# Designing a minibinder against a Ground-like domain

A protein surface built from β-strands and a helix poses a mixed chemical problem. Nonpolar side chains favor burial, while charged groups and backbone amides need partners to replace any water they lose. The target here is a Ground-like domain-containing protein from Onchocercidae, possibly a single domain of it, and the binder has 78 residues.

Target sequence: MRKVIIQNIHSNPSTAKRKIQLAMRNKFSGFIDTVCSTKPFNYLINSDLYCEVQQHNITCLVFRQAIR

Starting binder: GRSLTVSLDGDEITIDFEQDGVSVSIPIPSKEDSNKKIVLEFEDGVYPFEIKKKGNILTLTVPGDDPNSTEEIEIELN

Predicted complex (target, then binder):
């Protein structure tokens, strides 16, 4: 999970989010949510699979919601 | 005010706040009466994102123009 985020992270949050979301759907089952932001943020999620990466002044969080 | 872009791309919803540099992608639930909620806390406030699906109608609750405000957007699915 972390490698895929690092490989697709971009300085533009919208571009990074789209690339990461597509790559995650190819590798993991379930509903994958992606958040990318140039601002730091905290989060409250119910997830059994998540990863946060910060690079190039952008933070991306990827997670699979545990509730269907 | 704040510029908000909502787009549908297949089975996911993209919400972009270009002025704030925030981008969120949320998959559309496949089952009726499903809801998803994500709460992000930024330095300028709390950004709740909620998606409810009822039939072919999605109701999105997103951050509004003012801090701590929200707006609802309805989207019809095909």
């Amino acid at each position: 999970m972390r490698k895929v985020i690092i490989q697709n992270i971009h300085s533009n949050p919208s571009t990074a989010k789209r690339k990461i979301q597509l790559a995650m759907r190819n590798k993991f089952s379930g509903f994958i949510d992606t958040v990318c932001s140039t601002k730091p943020f905290n989060y409250l999620i119910n997830s059994d699979l998540y990863c946060e990466v910060q690079q190039h002044n952008i933070t991306c969080l990827v997670f699979r919601q545990a509730i269907r | 005010g704040r510029s908000l872009t909502v787009s549908l791309d297949g089975d996911e919803i993209t919400i972009d706040f270009e002025q704030d540099g925030v981008s969120v992608s949320i998959p559309i639930p496949s089952k009726e009466d499903s809801n998803k909620k994500i709460v992000l806390e930024f330095e300028d406030g709390v950004y709740p994102f909620e998606i409810k699906k009822k039939g072919n109608i999605l109701t999105l609750t997103v951050p509004g123009d003012d801090p701590n405000s929200t707006e609802e957007i309805e989207i019809e699915l095909n």

All structures and effects on binding are a model's best guesses, not measurements. Each design is compared with the template, the best design so far, and its changes are kept only if it comes out ahead. The first template has no reliably predicted placement on the target.

## The binder's sheet and loops

The first design combines V22W in binder strand 3 with E41D in strand 4, and is predicted to be damaging. One change adds a bulky ring and the other shortens an acid. Neither design nor template docks reliably, so no contact explains the loss.

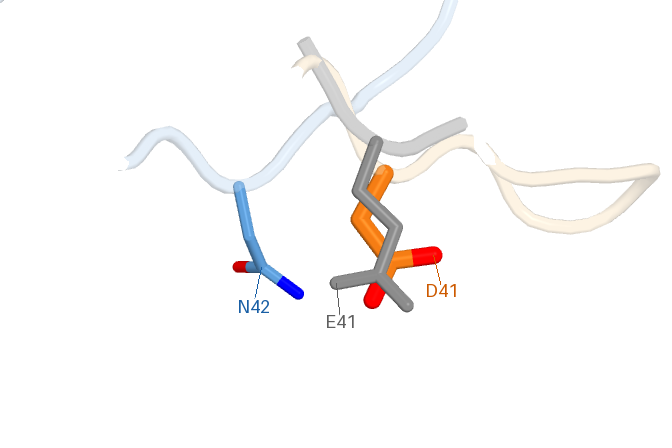
E41D near target Asn42, with the old side chain gray, the new one orange and target residues blue. Dashes in these pictures mark polar contacts in a single prediction; a bond that most other predictions lack is treated as absent in the text.

D11F in a loop and E12Y in strand 2 are together predicted to be tolerated. Exchanging these acids for aromatic rings leaves the placement unresolved.

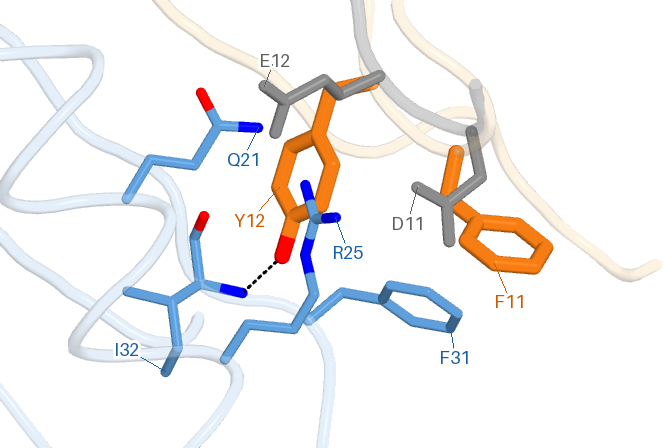
D11F and E12Y with target Gln21, Arg25, Phe31 and Ile32.

V39R, in strand 4, comes out behind in the prediction. There are no dependable contacts to consult, but valine's branched side chain favors strands, and a long, charged arginine may suit this one less well.

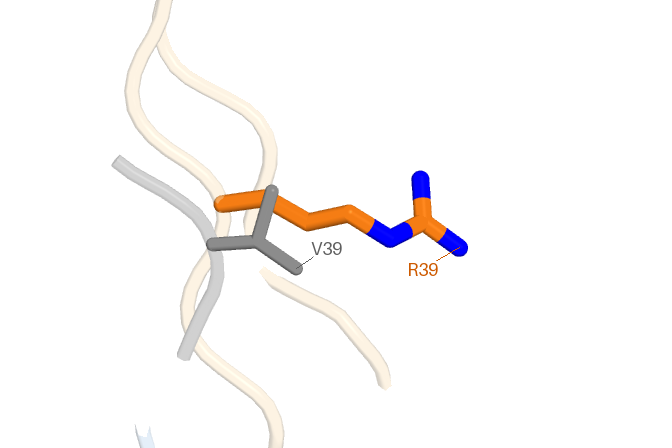
V39R, with no target residue close enough to be drawn.

With F42M, also in strand 4, the prediction is essentially unchanged. Methionine preserves the nonpolar character of the position, and the binder still has no settled pose.

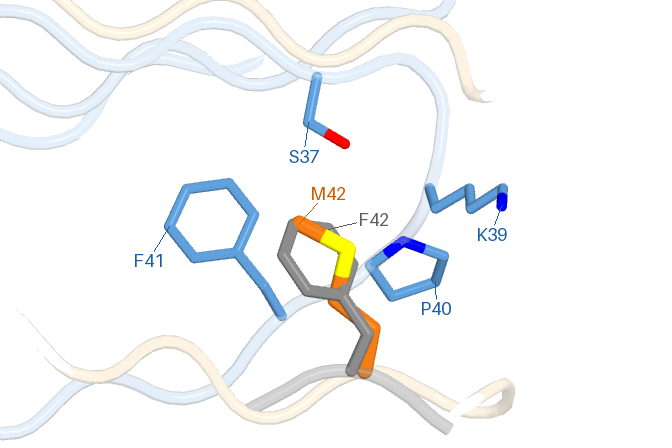
F42M with target Ser37, Lys39, Pro40 and Phe41.

Pairing S23D in strand 3 with F42D is predicted to be damaging. Both changes add negative charge, and the second removes a hydrophobic ring. The docking remains uncertain, and either change could be responsible.

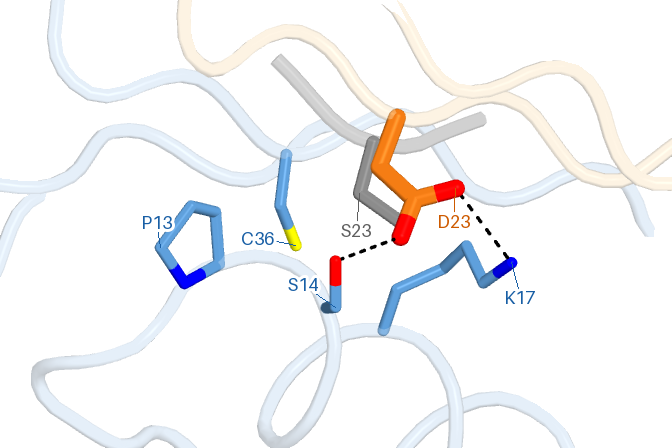
S23D with target Pro13, Ser14, Lys17 and Cys36.

T14I in strand 2 and S25D in strand 3 come out level with the template in the prediction. A more hydrophobic side chain and an added acid yield no trustworthy interface.

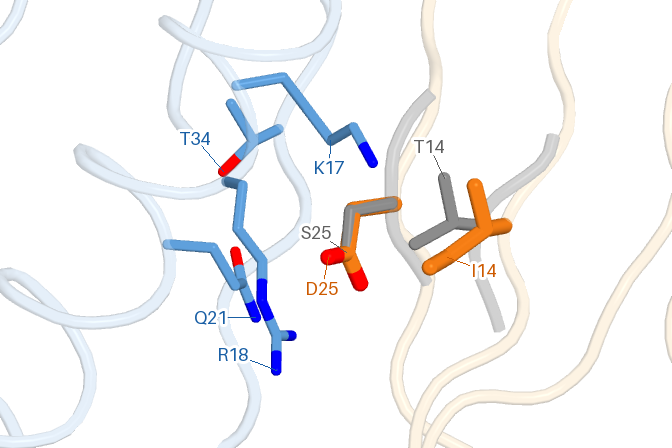
T14I and S25D with target Lys17, Arg18, Gln21 and Thr34.

S25D alone is likewise predicted to be tolerated, again without a settled pose. This suggests that T14I also has little effect in the preceding design.

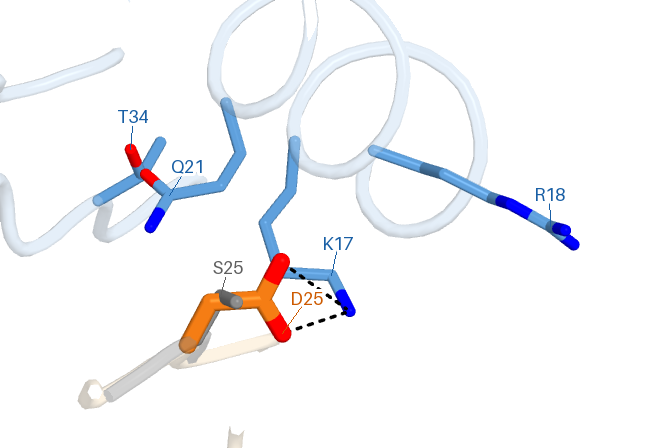
S25D with target Lys17, Arg18, Gln21 and Thr34.

For D16N in strand 2 with D44E in a loop, the prediction barely moves. Neutralizing one acid and lengthening another leaves the binder's position undefined.

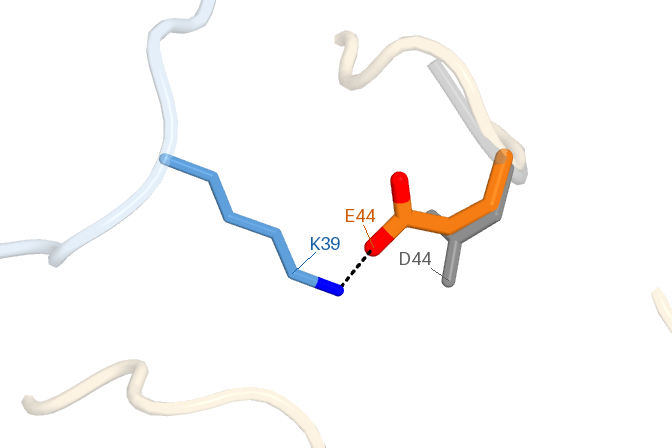
D44E with target Lys39.

S23E, in strand 3, is predicted to be damaging. Contacts remain too uncertain to say why. Both designs with an acid here fall behind, so the position may prefer a small, neutral residue.

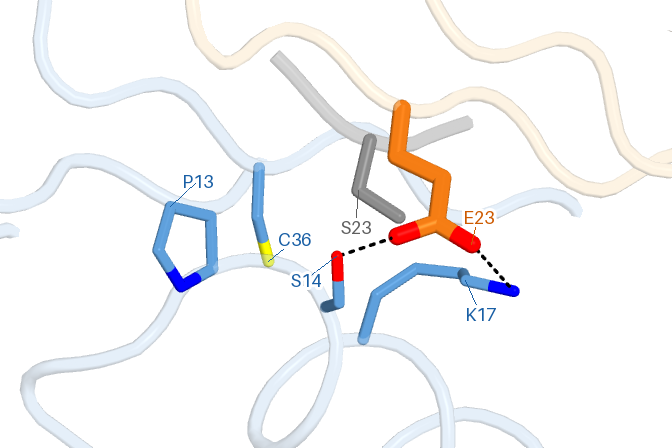
S23E with target Pro13, Ser14, Lys17 and Cys36.

The prediction puts I38S, in strand 4, behind the template. Serine gives up isoleucine's nonpolar bulk, which could matter for folding or for binding; without a reliable pose, the two cannot be distinguished.

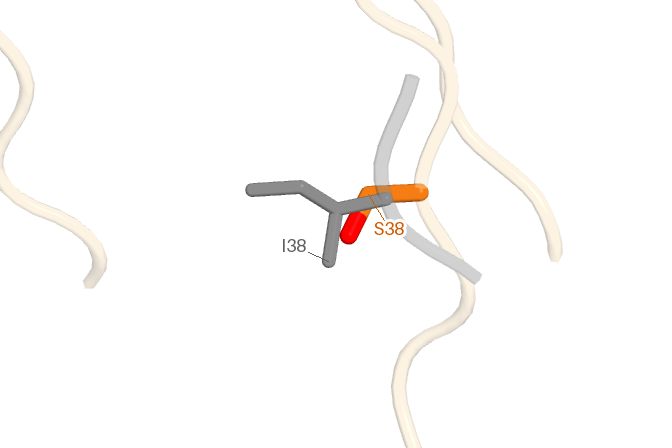
I38S, with the old binder laid onto the new pose and no target residue close enough to be drawn.

E12R in strand 2 together with K36S in strand 4 is predicted to be damaging. One charge is reversed and another removed, but no dependable interface shows which matters.

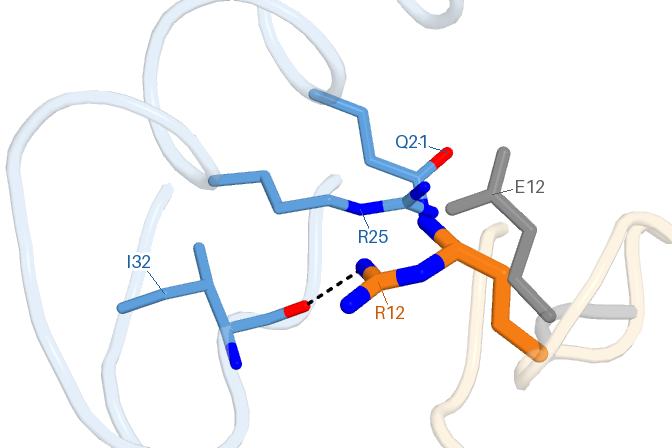
E12R with target Gln21, Arg25 and Ile32.

K37R, in strand 4, is predicted to be tolerated. Arginine preserves the positive charge and makes no consistent contact with the target. The starting binder remains the template.

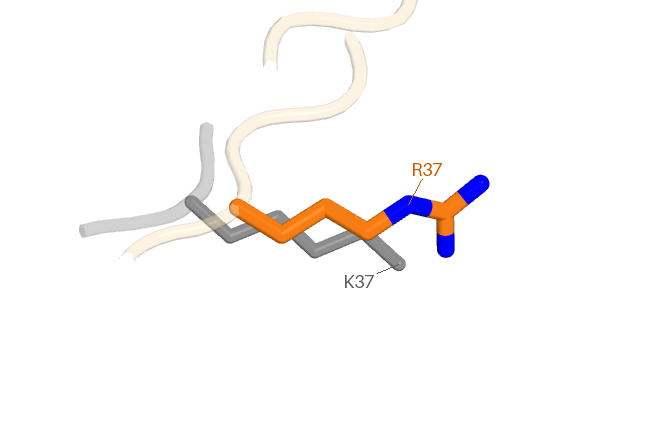
K37R, with no target residue close enough to be drawn.

## Around target Phe31, Asp33 and Gln65

P27T, in binder strand 3, is predicted to be strongly advantageous and becomes the template. Where the proline version has no reliable placement, binder Thr27 rests against target Phe31 and hydrogen-bonds to the backbone of target Ile32. Its own backbone forms a hydrogen bond with target Asp33.

Proline lacks a backbone NH, and its ring restricts the shape of a strand. Removing it plausibly frees strand 3 to pair with the target, and threonine is itself well suited to β-structure.

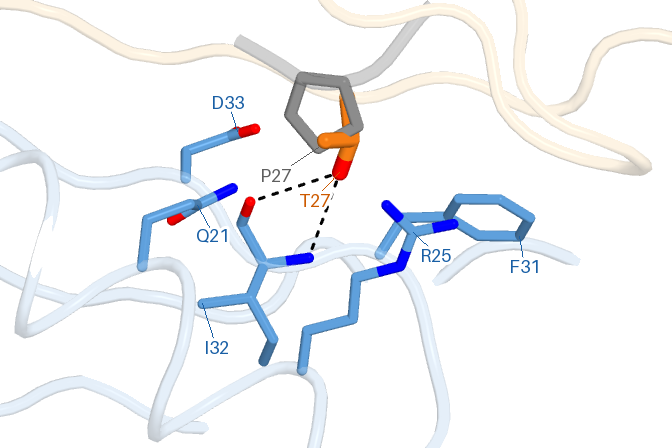
P27T with target Gln21, Arg25, Phe31, Ile32 and Asp33.

P29V in strand 3 with K36R in strand 4 comes out behind in the prediction. Binder Val29 keeps the proline's contact with target Phe31, adding contact with target Arg25 and a backbone hydrogen bond to target Asp33. Binder Arg36 retains the lysine's salt bridge to target Asp33, though it no longer packs against that residue, and keeps the hydrogen bond and packing with target Gln65.

The whole binder also shifts. Its Asp11 replaces its Asp9 as the salt-bridge partner of target Arg25, and its Glu12 moves its packing from target Phe31 to Arg25. Binder Asp16 trades a salt bridge with target Lys17 for a hydrogen bond to target Ser14. This rearrangement may outweigh the local gains, although it cannot be assigned to either change.

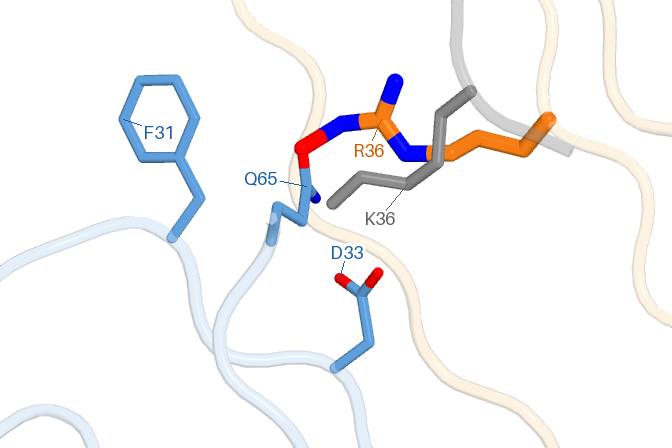
K36R with target Phe31, Asp33 and Gln65.

The design with I28A in strand 3 and K36E in strand 4 is predicted to be advantageous, and both changes enter the template. Binder Ala28, like the isoleucine, only grazes target Phe31. Binder Glu36 still packs against and hydrogen-bonds to target Gln65, but the salt bridge with target Asp33 gives way to a close approach of like charges, ordinarily a penalty.

Meanwhile, the backbone of binder Thr27 gains a hydrogen bond to target Gln65. A better seating of strand 3 may compensate for the repulsion, but neither change can be credited individually.

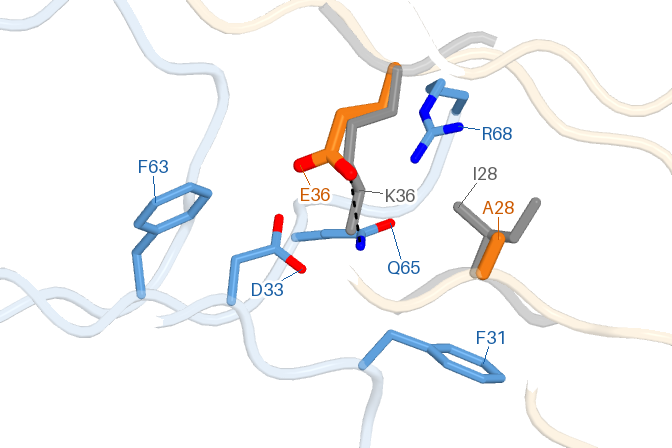
I28A and K36E with target Phe31, Asp33, Phe63, Gln65 and Arg68.

## Around target Val35 and Phe41

D20F in a loop with L40Y in strand 4 is predicted to be damaging. Binder Asp20 lightly touches target Thr38 and Lys39, whereas Phe20 finds no lasting contact. Binder Tyr40 keeps the leucine's packing on target Val35 and Phe41 and also reaches target Tyr43.

However, binder Val39 loses its backbone hydrogen bond to the backbone of target Leu44, and binder Glu36 loses its hydrogen bond to target Gln65. The larger ring may push strand 4 out of place, though the loop change could also contribute.

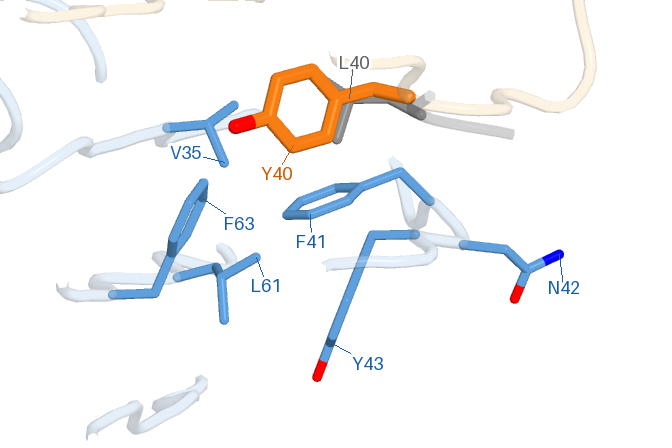
L40Y with target Val35, Phe41, Asn42, Tyr43, Leu61 and Phe63.

## Around target Gln21

Q19L in strand 2 with T27K in strand 3 comes out ahead in the prediction, and both changes are kept. Neither glutamine nor leucine at binder position 19 makes steady contact with the target. Binder Lys27 preserves the packing on target Phe31 and the backbone hydrogen bonds to target Asp33 and Gln65. It exchanges threonine's bond to the target Ile32 backbone for one to target Gln21, while binder Glu36 loses its hydrogen bond to target Gln65.

Lysine's long hydrocarbon stem can lie against a ring while its amino group reaches a polar partner. That may explain the gain, although Q19L could act through the binder's fold.

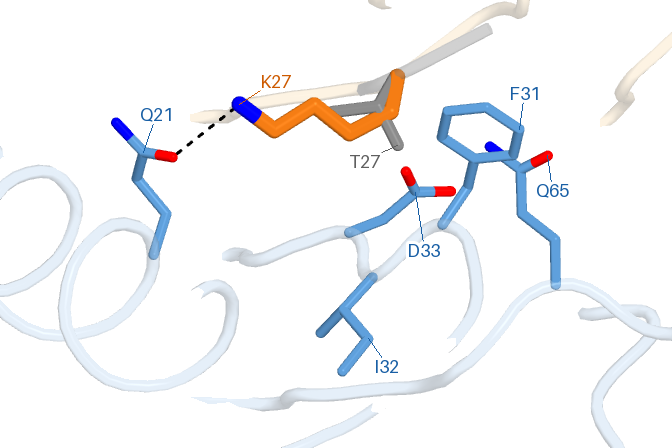
T27K with target Gln21, Phe31, Ile32, Asp33 and Gln65.

## What the target asks of a binder

This last design is the best overall. It differs from the start by Q19L, P27K, I28A and K36E, comes out far ahead of it in the prediction, and has a confidently modelled interface.

Final binder: GRSLTVSLDGDEITIDFELDGVSVSIKAPSKEDSNEKIVLEFEDGVYPFEIKKKGNILTLTVPGDDPNSTEEIEIELN

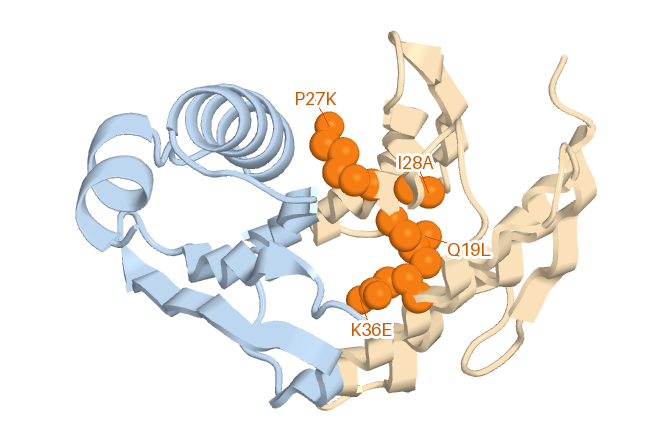
The final complex, with the target pale blue, the binder pale orange and the side chains that differ from the start as orange spheres.

The predictions favor a binder that pairs its backbone with the target's strands. Binder Gly21, Ser23 and Ser25 bond to the backbone of target Thr38, Cys36 and Thr34, respectively, while binder Val39 and Glu41 pair with target Leu44 and Asn42. Position 27 gives the clearest lesson: the predictions favor a residue with a free backbone NH that can also pack on target Phe31 and offer a side-chain hydrogen bond, as threonine and lysine both do.

Nonpolar side chains support this pairing in the model. Binder Val24 and Leu40 cover target Val35, binder Leu40 and Phe42 meet target Phe41, binder Ile38 meets target Phe63, and binder Pro29 meets target Phe31. Acids complement the target's positive charges: binder Asp9 and Glu12 pair with Arg25, Asp16 and Glu18 with Lys17, and Asp44 with Lys39. Most of these contacts are not tested individually.

The predictions disfavor proline at binder position 27. They also argue against glutamate at 23, where serine fits against target Pro13 and Lys17, and against serine at 38 or arginine at 39, although those comparisons lack a reliable pose. Extra bulk at position 40 deserves caution, since the modelled packing gain there comes with a loss of backbone pairing.